Ranking nanobody variants against a Luteibacter DUF465 protein

Target, a DUF465 domain-containing protein from Luteibacter: MFENQQRDDVEKFIHADAEIRRLYFRHKELDSKLEDAGRGCLALGDEALTQMKREKLQAKEQLQRMWETWQKSRH

Starting nanobody (VHH): QLQLVESGGGLVQAGGSMRLSCAASGTFFLDDMGWHRQAPGKQRELVAKIRNGRTIYDDSVKGRFTISRDNTKNTVYLQMNSLKVEDTAVYYCAAKAFFGDEWSYWGQGTQVTVSS

Backbone model:
């Protein structure tokens, strides 16, 4: 879905809606924290890890839905 | 398809310096860019990454390596100082797609060999 996306299209999408920017930033924050936890650089309990993985997935899925809607509206 | 092309590797004496470059082809949006390395018989490991000016380094290279990025050219650099024999590895440039949570794009790698 998000691979091979043109820079101009992505930048237009991100600027289209404040909720898109919120979800984008939140997903990237969670991705970084989970990467750090996997390298042993951030100590997190099992429940926190599971909740962060769930929230990261939910943000990605919502952005995928918003991307598909936004792409259709550009016709 | 997006291509990542590394350059700048080679042979260097311990204590020396080397600069790696990686150019991405095309106009695709790339989030994280970074460098990974793989020594013989070992797993590939993250060395450094950069996204939107924020940098992360593996503890083994902090203070010695510096990652930087030129967004106008989709180019990432790794300045390696105070090189050690244990830094010997194939270094790979890598990138994440828009909203990617995996390193989806990889270069072919460039050999860095540090001699004692």
């Amino acid at each position: 879905m998000f691979e091979n996306q043109q820079r101009d299209d992505v930048e237009k999408f991100i600027h289209a809606d404040a909720e898109i920017r919120r979800l984008y930033f939140r997903h990237k924050e969670l991705d970084s924290k989970l990467e750090d936890a996997g390298r042993g650089c951030l100590a997190l309990g099992d429940e926190a890890l599971t909740q962060m993985k769930r929230e990261k997935l939910q943000a990605k899925e919502q952005l995928q839905r918003m991307w598909e809607t936004w792409q259709k509206s550009r016709h | 398809q997006l291509q990542l092309v590394e350059s700048g590797g080679g042979l260097v004496q311990a204590g020396g310096s080397m600069r790696l470059s990686c150019a991405a082809s095309g106009t695709f949006f790339l989030d994280d860019m970074g460098w990974h390395r793989q020594a013989p018989g070992k797993q590939r490991e993250l060395v450094a990454k950069i996204r939107n000016g924020r940098t992360i380094y593996d503890d083994s290279v902090k203070g010695r390596f510096t990652i930087s990025r030129d967004n106008t050219k989709n180019t990432v650099y790794l300045q390696m100082n105070s090189l050690k024999v244990e830094d010997t590895a194939v270094y790979y440039c890598a990138a994440k797609a828009f909203f990617g949570d995996e390193w989806s794009y990889w270069g072919q790698g460039t050999q860095v060999t540090v001699s004692s």

The site spans the target's N-terminal loop, F2 to Q6, and helical residues between R7 and W67. Numbering runs sequentially along each chain, not by an antibody scheme. All structures and effects on binding are computed, not measured.

Are A to D at position 97 and W to Y at position 103 together expected to enhance or reduce affinity? In CDR3, A97 rests against target E3 and W103 hydrogen-bonds to target E35.

Result: They are expected to reduce it. No reliable pose emerges. D97 may repel target E3, but either replacement could be responsible.

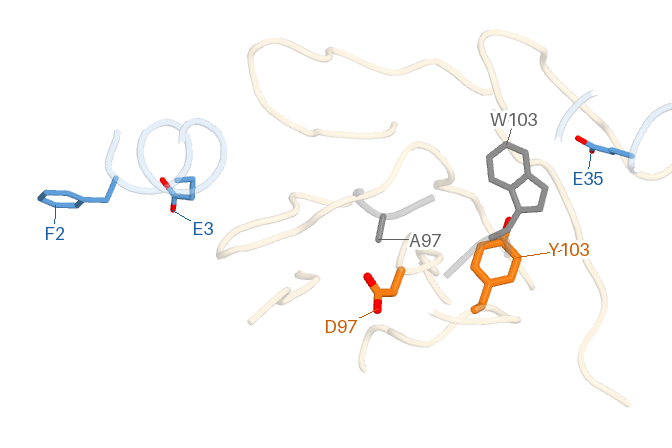
Binder A97 to D and W103 to Y, old side chains gray and new orange, with target F2, E3 and E35 in blue. Dashes in these pictures mark polar contacts in a single prediction; the text counts only contacts that most of the models share.

Is I to T at position 56 good or bad news for binding? I56, in CDR2, only grazes target D36 and R39.

Result: Bad news, as predicted binding falls sharply. The mutant cannot be placed with confidence, and such slight contacts do not explain the loss.

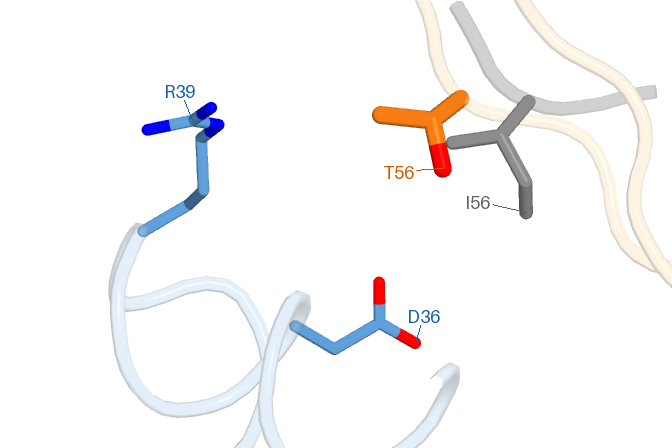
Binder I56 to T, with target D36 and R39.

Is F to N at position 98 an upgrade over the running best? F98, in CDR3, nestles among target F2, V10, F13, I14, Y24 and W67.

Result: No, it is a large predicted downgrade, with no dependable pose. A small, polar amide probably cannot fill this hydrophobic pocket.

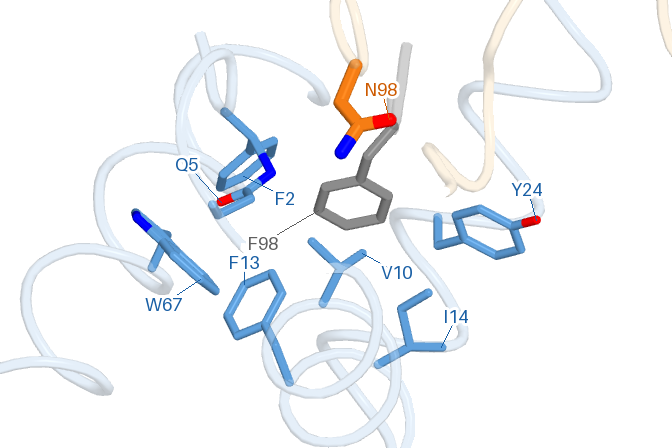
Binder F98 to N, with target F2, V10, F13, I14, Y24 and W67.

Should I expect R to F at position 51 to leave binding intact or change it? R51, in CDR2, hydrogen-bonds to target S32 and the backbone of target K28, while lying against that positively charged lysine.

Result: Expect a change for the better, making this the running best. F51 packs against target Y24, F25 and K28. Binder D32 gains a salt bridge to K28, although binder K96 now sits near that like charge. Trading a repelled arginine for nonpolar packing probably helps.

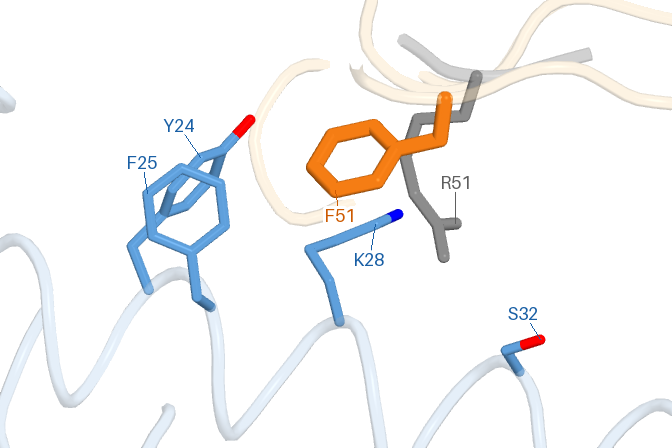
Binder R51 to F, with target Y24, F25, K28 and S32.

Is D to K at position 101 expected to enhance or reduce affinity? D101, in CDR3, forms salt bridges with target K56 and K60 and lies near target D31.

Result: It is expected to reduce affinity greatly. The pose is uncertain, but reversing the charge likely turns attraction to the lysines into repulsion.

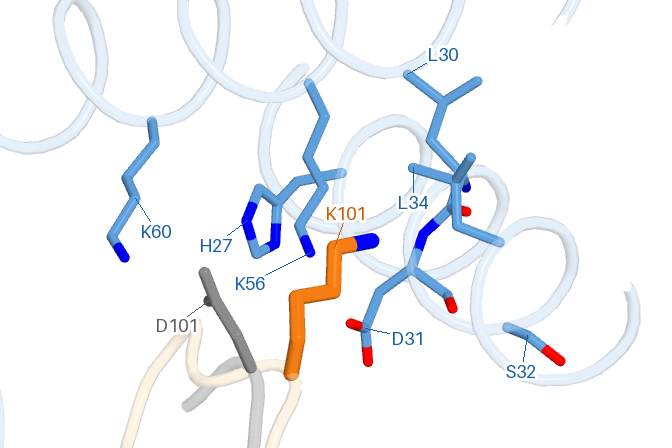
Binder D101 to K, overlaid on the earlier pose, with target D31, K56 and K60.

Are T to F at position 27 and F to V at position 29 good or bad news? In CDR1, T27 hydrogen-bonds to target Q6 and pairs backbones with target R7. F29 pairs backbones with target Q5 and covers target R7, V10 and E11.

Result: Bad news, as modelled binding suffers heavily and no convincing complex forms. Losing the hydroxyl, the ring at 29 or both could be the cause.

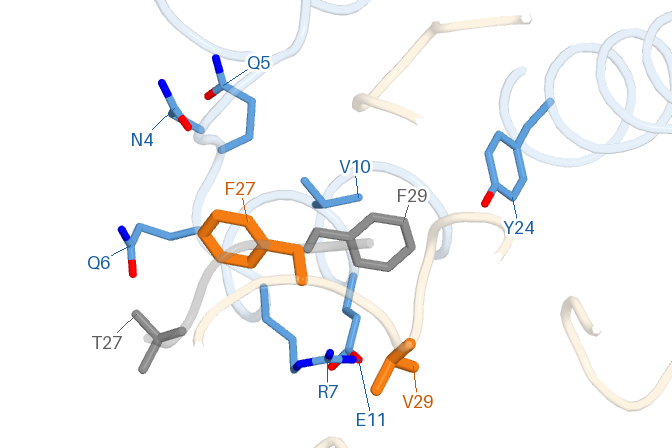
Binder T27 to F and F29 to V, overlaid on the earlier pose, with target Q5, Q6, R7 and V10.

Are F to Y at position 29 and F to L at position 51 an upgrade? F29 lies on target R7, V10 and E11, and F51 on target Y24, F25 and K28.

Result: No, they are a predicted sideways move and are not kept. Y29 retains the old contacts, L51 touches only target K28, and binder N71 gains a backbone hydrogen bond to target R7. The replacements may be neutral or may cancel out.

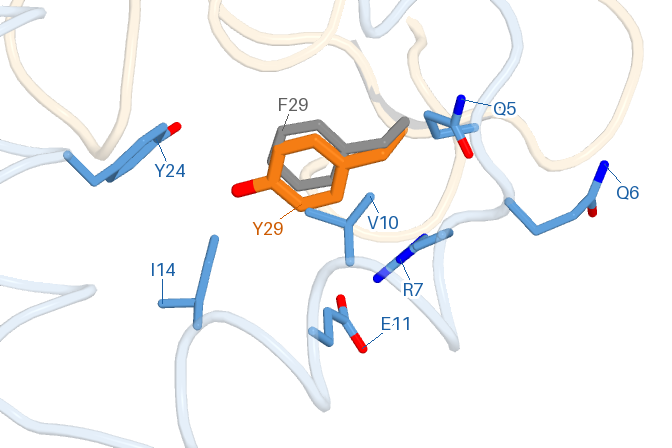
Binder F29 to Y, with target R7, V10 and E11.

Should I expect A to N at position 97 and F to L at position 98 to preserve binding or change it? A97 touches target E3, and F98 fills the target's hydrophobic pocket.

Result: Expect a change for the worse, with the pose unresolved. Leucine may underfill the pocket, though its effect cannot be separated from that of N97.

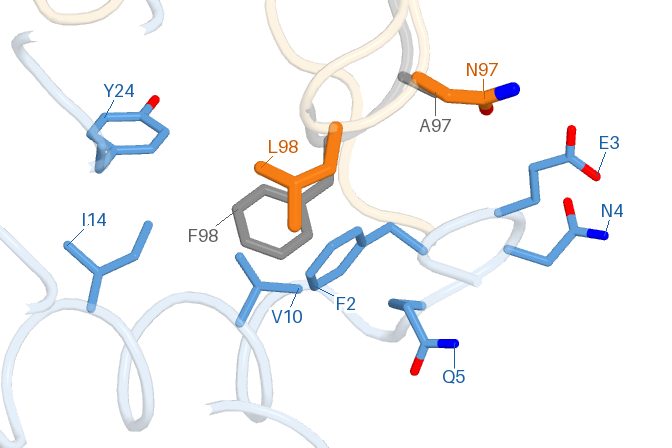
Binder A97 to N and F98 to L, with target F2, E3, V10 and Y24.

Is Y to H at position 105 expected to enhance or reduce affinity? In the running best, Y105 of CDR3 just brushes target E3 and N4.

Result: It is expected to do neither, so Y105 stays. H105 skims target N4, and binder D101 loses its salt bridge to target K60. Such a light contact at 105 probably leaves room for another ring.

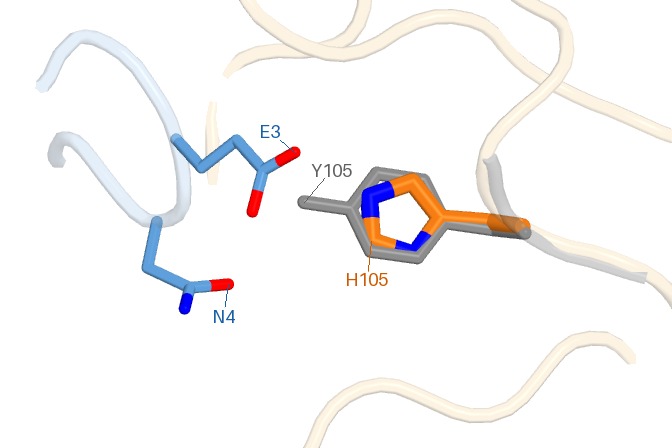
Binder Y105 to H, with target E3 and N4.

Is K to Y at position 49 good or bad news? K49, in CDR2, forms a salt bridge with target E35.

Result: Bad news, as predicted binding weakens. Y49 merely leans on target E35, and binder W103 loses its hydrogen bond there. The carboxylate seems to prefer a positive partner.

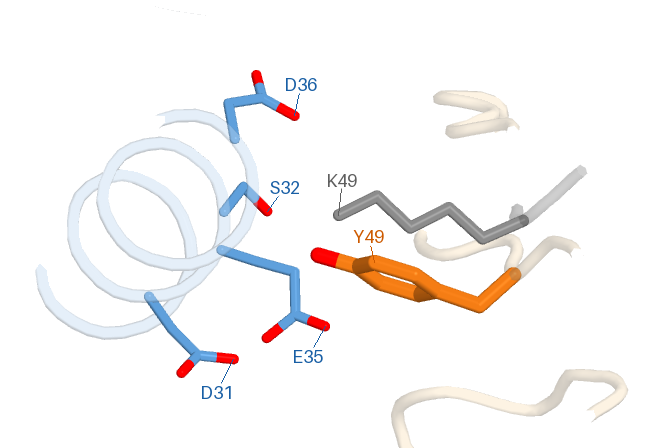
Binder K49 to Y, with target D31, S32, E35 and D36.

Is F to Y at position 98 an upgrade? F98 sits in the pocket lined by target F2, V10, F13, I14, Y24 and W67.

Result: No, it is a steep computed downgrade without a trustworthy pose. Tyrosine adds only a hydroxyl, so the pocket may lack the space or a polar partner for it.

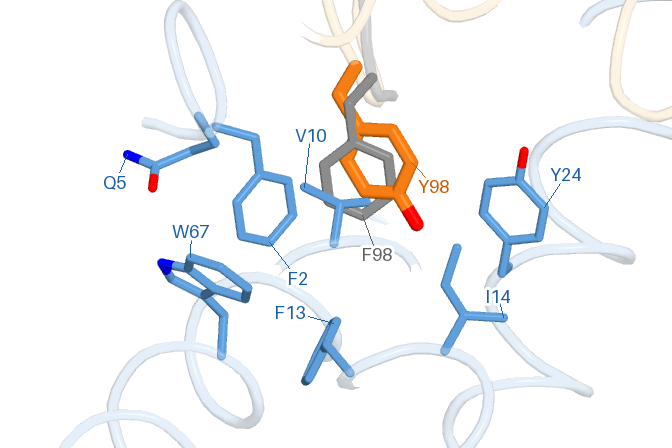
Binder F98 to Y, with target F2, V10, F13, I14, Y24 and W67.

Should I expect F to Y at position 29, on its own, to leave binding intact or change it? F29 pairs backbones with target Q5 and contacts target R7, V10 and E11.

Result: Expect an improvement, and Y29 joins the running best. It keeps those contacts and reaches target I14. Binder K49 gains a hydrogen bond to target S32, and binder R69 no longer sits near positive target R7. Any of these may help, and the gain suggests that L51 offset Y29 in the earlier pair.

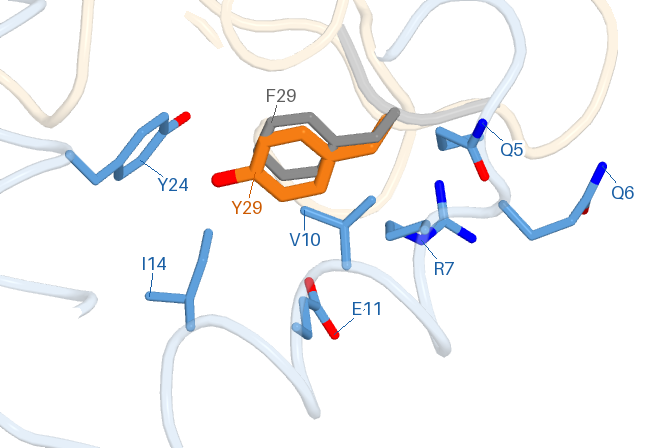
Binder F29 to Y, with target R7, V10, E11 and I14.

Are F to L at position 51 and F to L at position 99 expected to enhance or reduce affinity? F51 contacts target Y24, F25 and K28, while F99, in CDR3, contacts target F2, Y24, H27, K60 and L63.

Result: They are expected to enhance it, and both carry forward. L51 touches only target K28. L99 packs against target F2, Y24, H27 and L63, and its backbone hydrogen-bonds to target K60. Since L51 looked unhelpful earlier, L99 may supply the gain, but it is not tested alone.

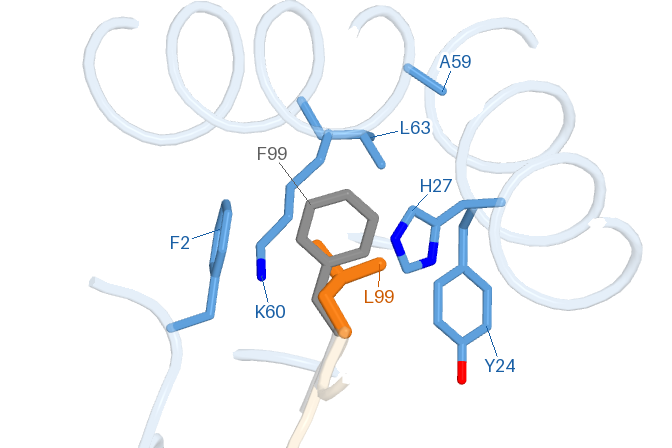
Binder F99 to L, with target F2, Y24, H27, K60 and L63.

Are D to L at position 31 and R to Y at position 54 good or bad news? Binder D31, in CDR1, hydrogen-bonds to target Y24 and forms a salt bridge with target K28. R54, in CDR2, scarcely reaches target S32.

Result: Bad news, as computed binding drops steeply and no clear pose emerges. Losing the aspartate's polar bonds is a plausible cause, though Y54 may contribute.

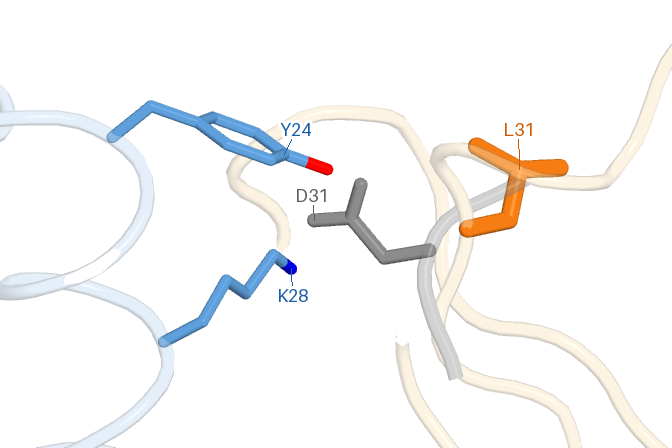
Binder D31 to L, with target Y24 and K28.

Are T to S at position 27 and F to L at position 98 an upgrade? T27 hydrogen-bonds with target Q6 and R7, and F98 here contacts target F2, V10, F13, I14 and Y24.

Result: No, they are a predicted downgrade. S27 preserves the hydrogen bonds, but L98 loses target F13 and I14, and binder D58 loses a salt bridge to target R39. An underfilled pocket is a likely reason, although neither replacement is isolated.

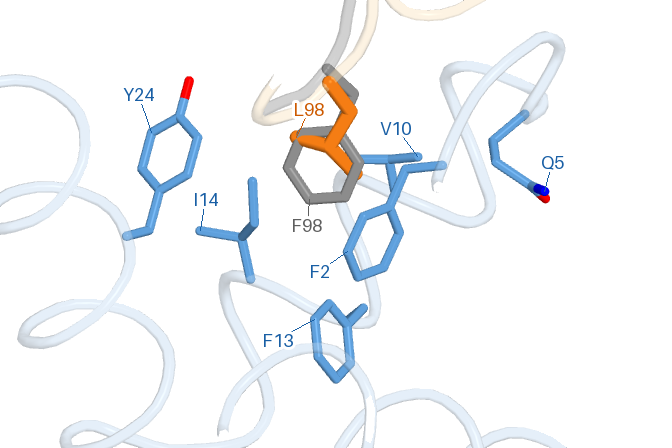
Binder F98 to L, with target F2, V10, F13, I14 and Y24.

Should I expect L to F at position 51 and L to N at position 99 to preserve binding or change it? L51 touches target K28. L99 contacts target F2, Y24, H27 and L63, with a backbone hydrogen bond to target K60.

Result: Expect a change for the better, and both are kept. F51 regains target Y24 and F25, while N99 rests on target F2 and L63 and hydrogen-bonds to target H27. Only N99 distinguishes this mutant from the earlier, lower-ranked design with Y29 and F51, so asparagine appears to beat phenylalanine there, perhaps through that hydrogen bond.

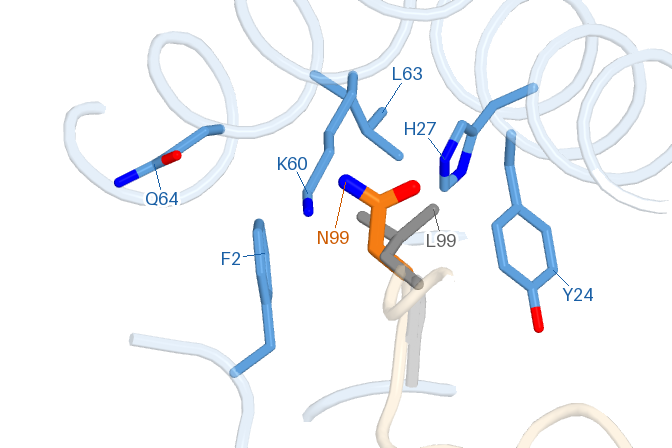
Binder L99 to N, with target F2, H27 and L63.

This mutant is the overall best, and its predicted binding ranks far above the start's. It differs by F to Y at position 29, R to F at position 51 and F to N at position 99.

Final nanobody: QLQLVESGGGLVQAGGSMRLSCAASGTFYLDDMGWHRQAPGKQRELVAKIFNGRTIYDDSVKGRFTISRDNTKNTVYLQMNSLKVEDTAVYYCAAKAFNGDEWSYWGQGTQVTVSS

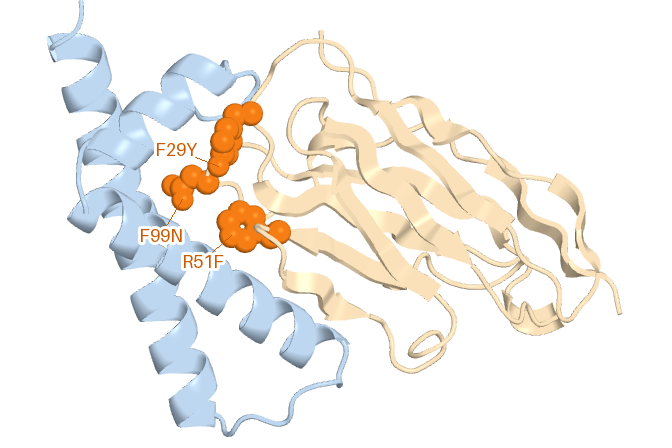
The whole final complex, target pale blue and binder pale orange, with side chains that differ from the start as orange spheres.

For this target, the predictions favor an aromatic core on the binder: F98 in the hydrophobic pocket, Y29 along the target helix from R7 to I14, and F51 against target Y24, F25 and K28. Position 99 needs no ring, and the best design uses an asparagine that bonds to target H27. Around this core they favor complementary charges, with binder K49 facing target E35 and binder D101 facing target K56 and K60. Paired replacements suggest keeping binder D31 too, along with the hydrogen bonds of T27 and W103. Position 105 accepts tyrosine or histidine.

The predictions disfavor asparagine, tyrosine and probably leucine at binder position 98, a positive charge at 51 or 101 beside the target's lysines, and tyrosine at 49. They also disfavor threonine at 56, a reminder that a residue with little contact is not always free to change.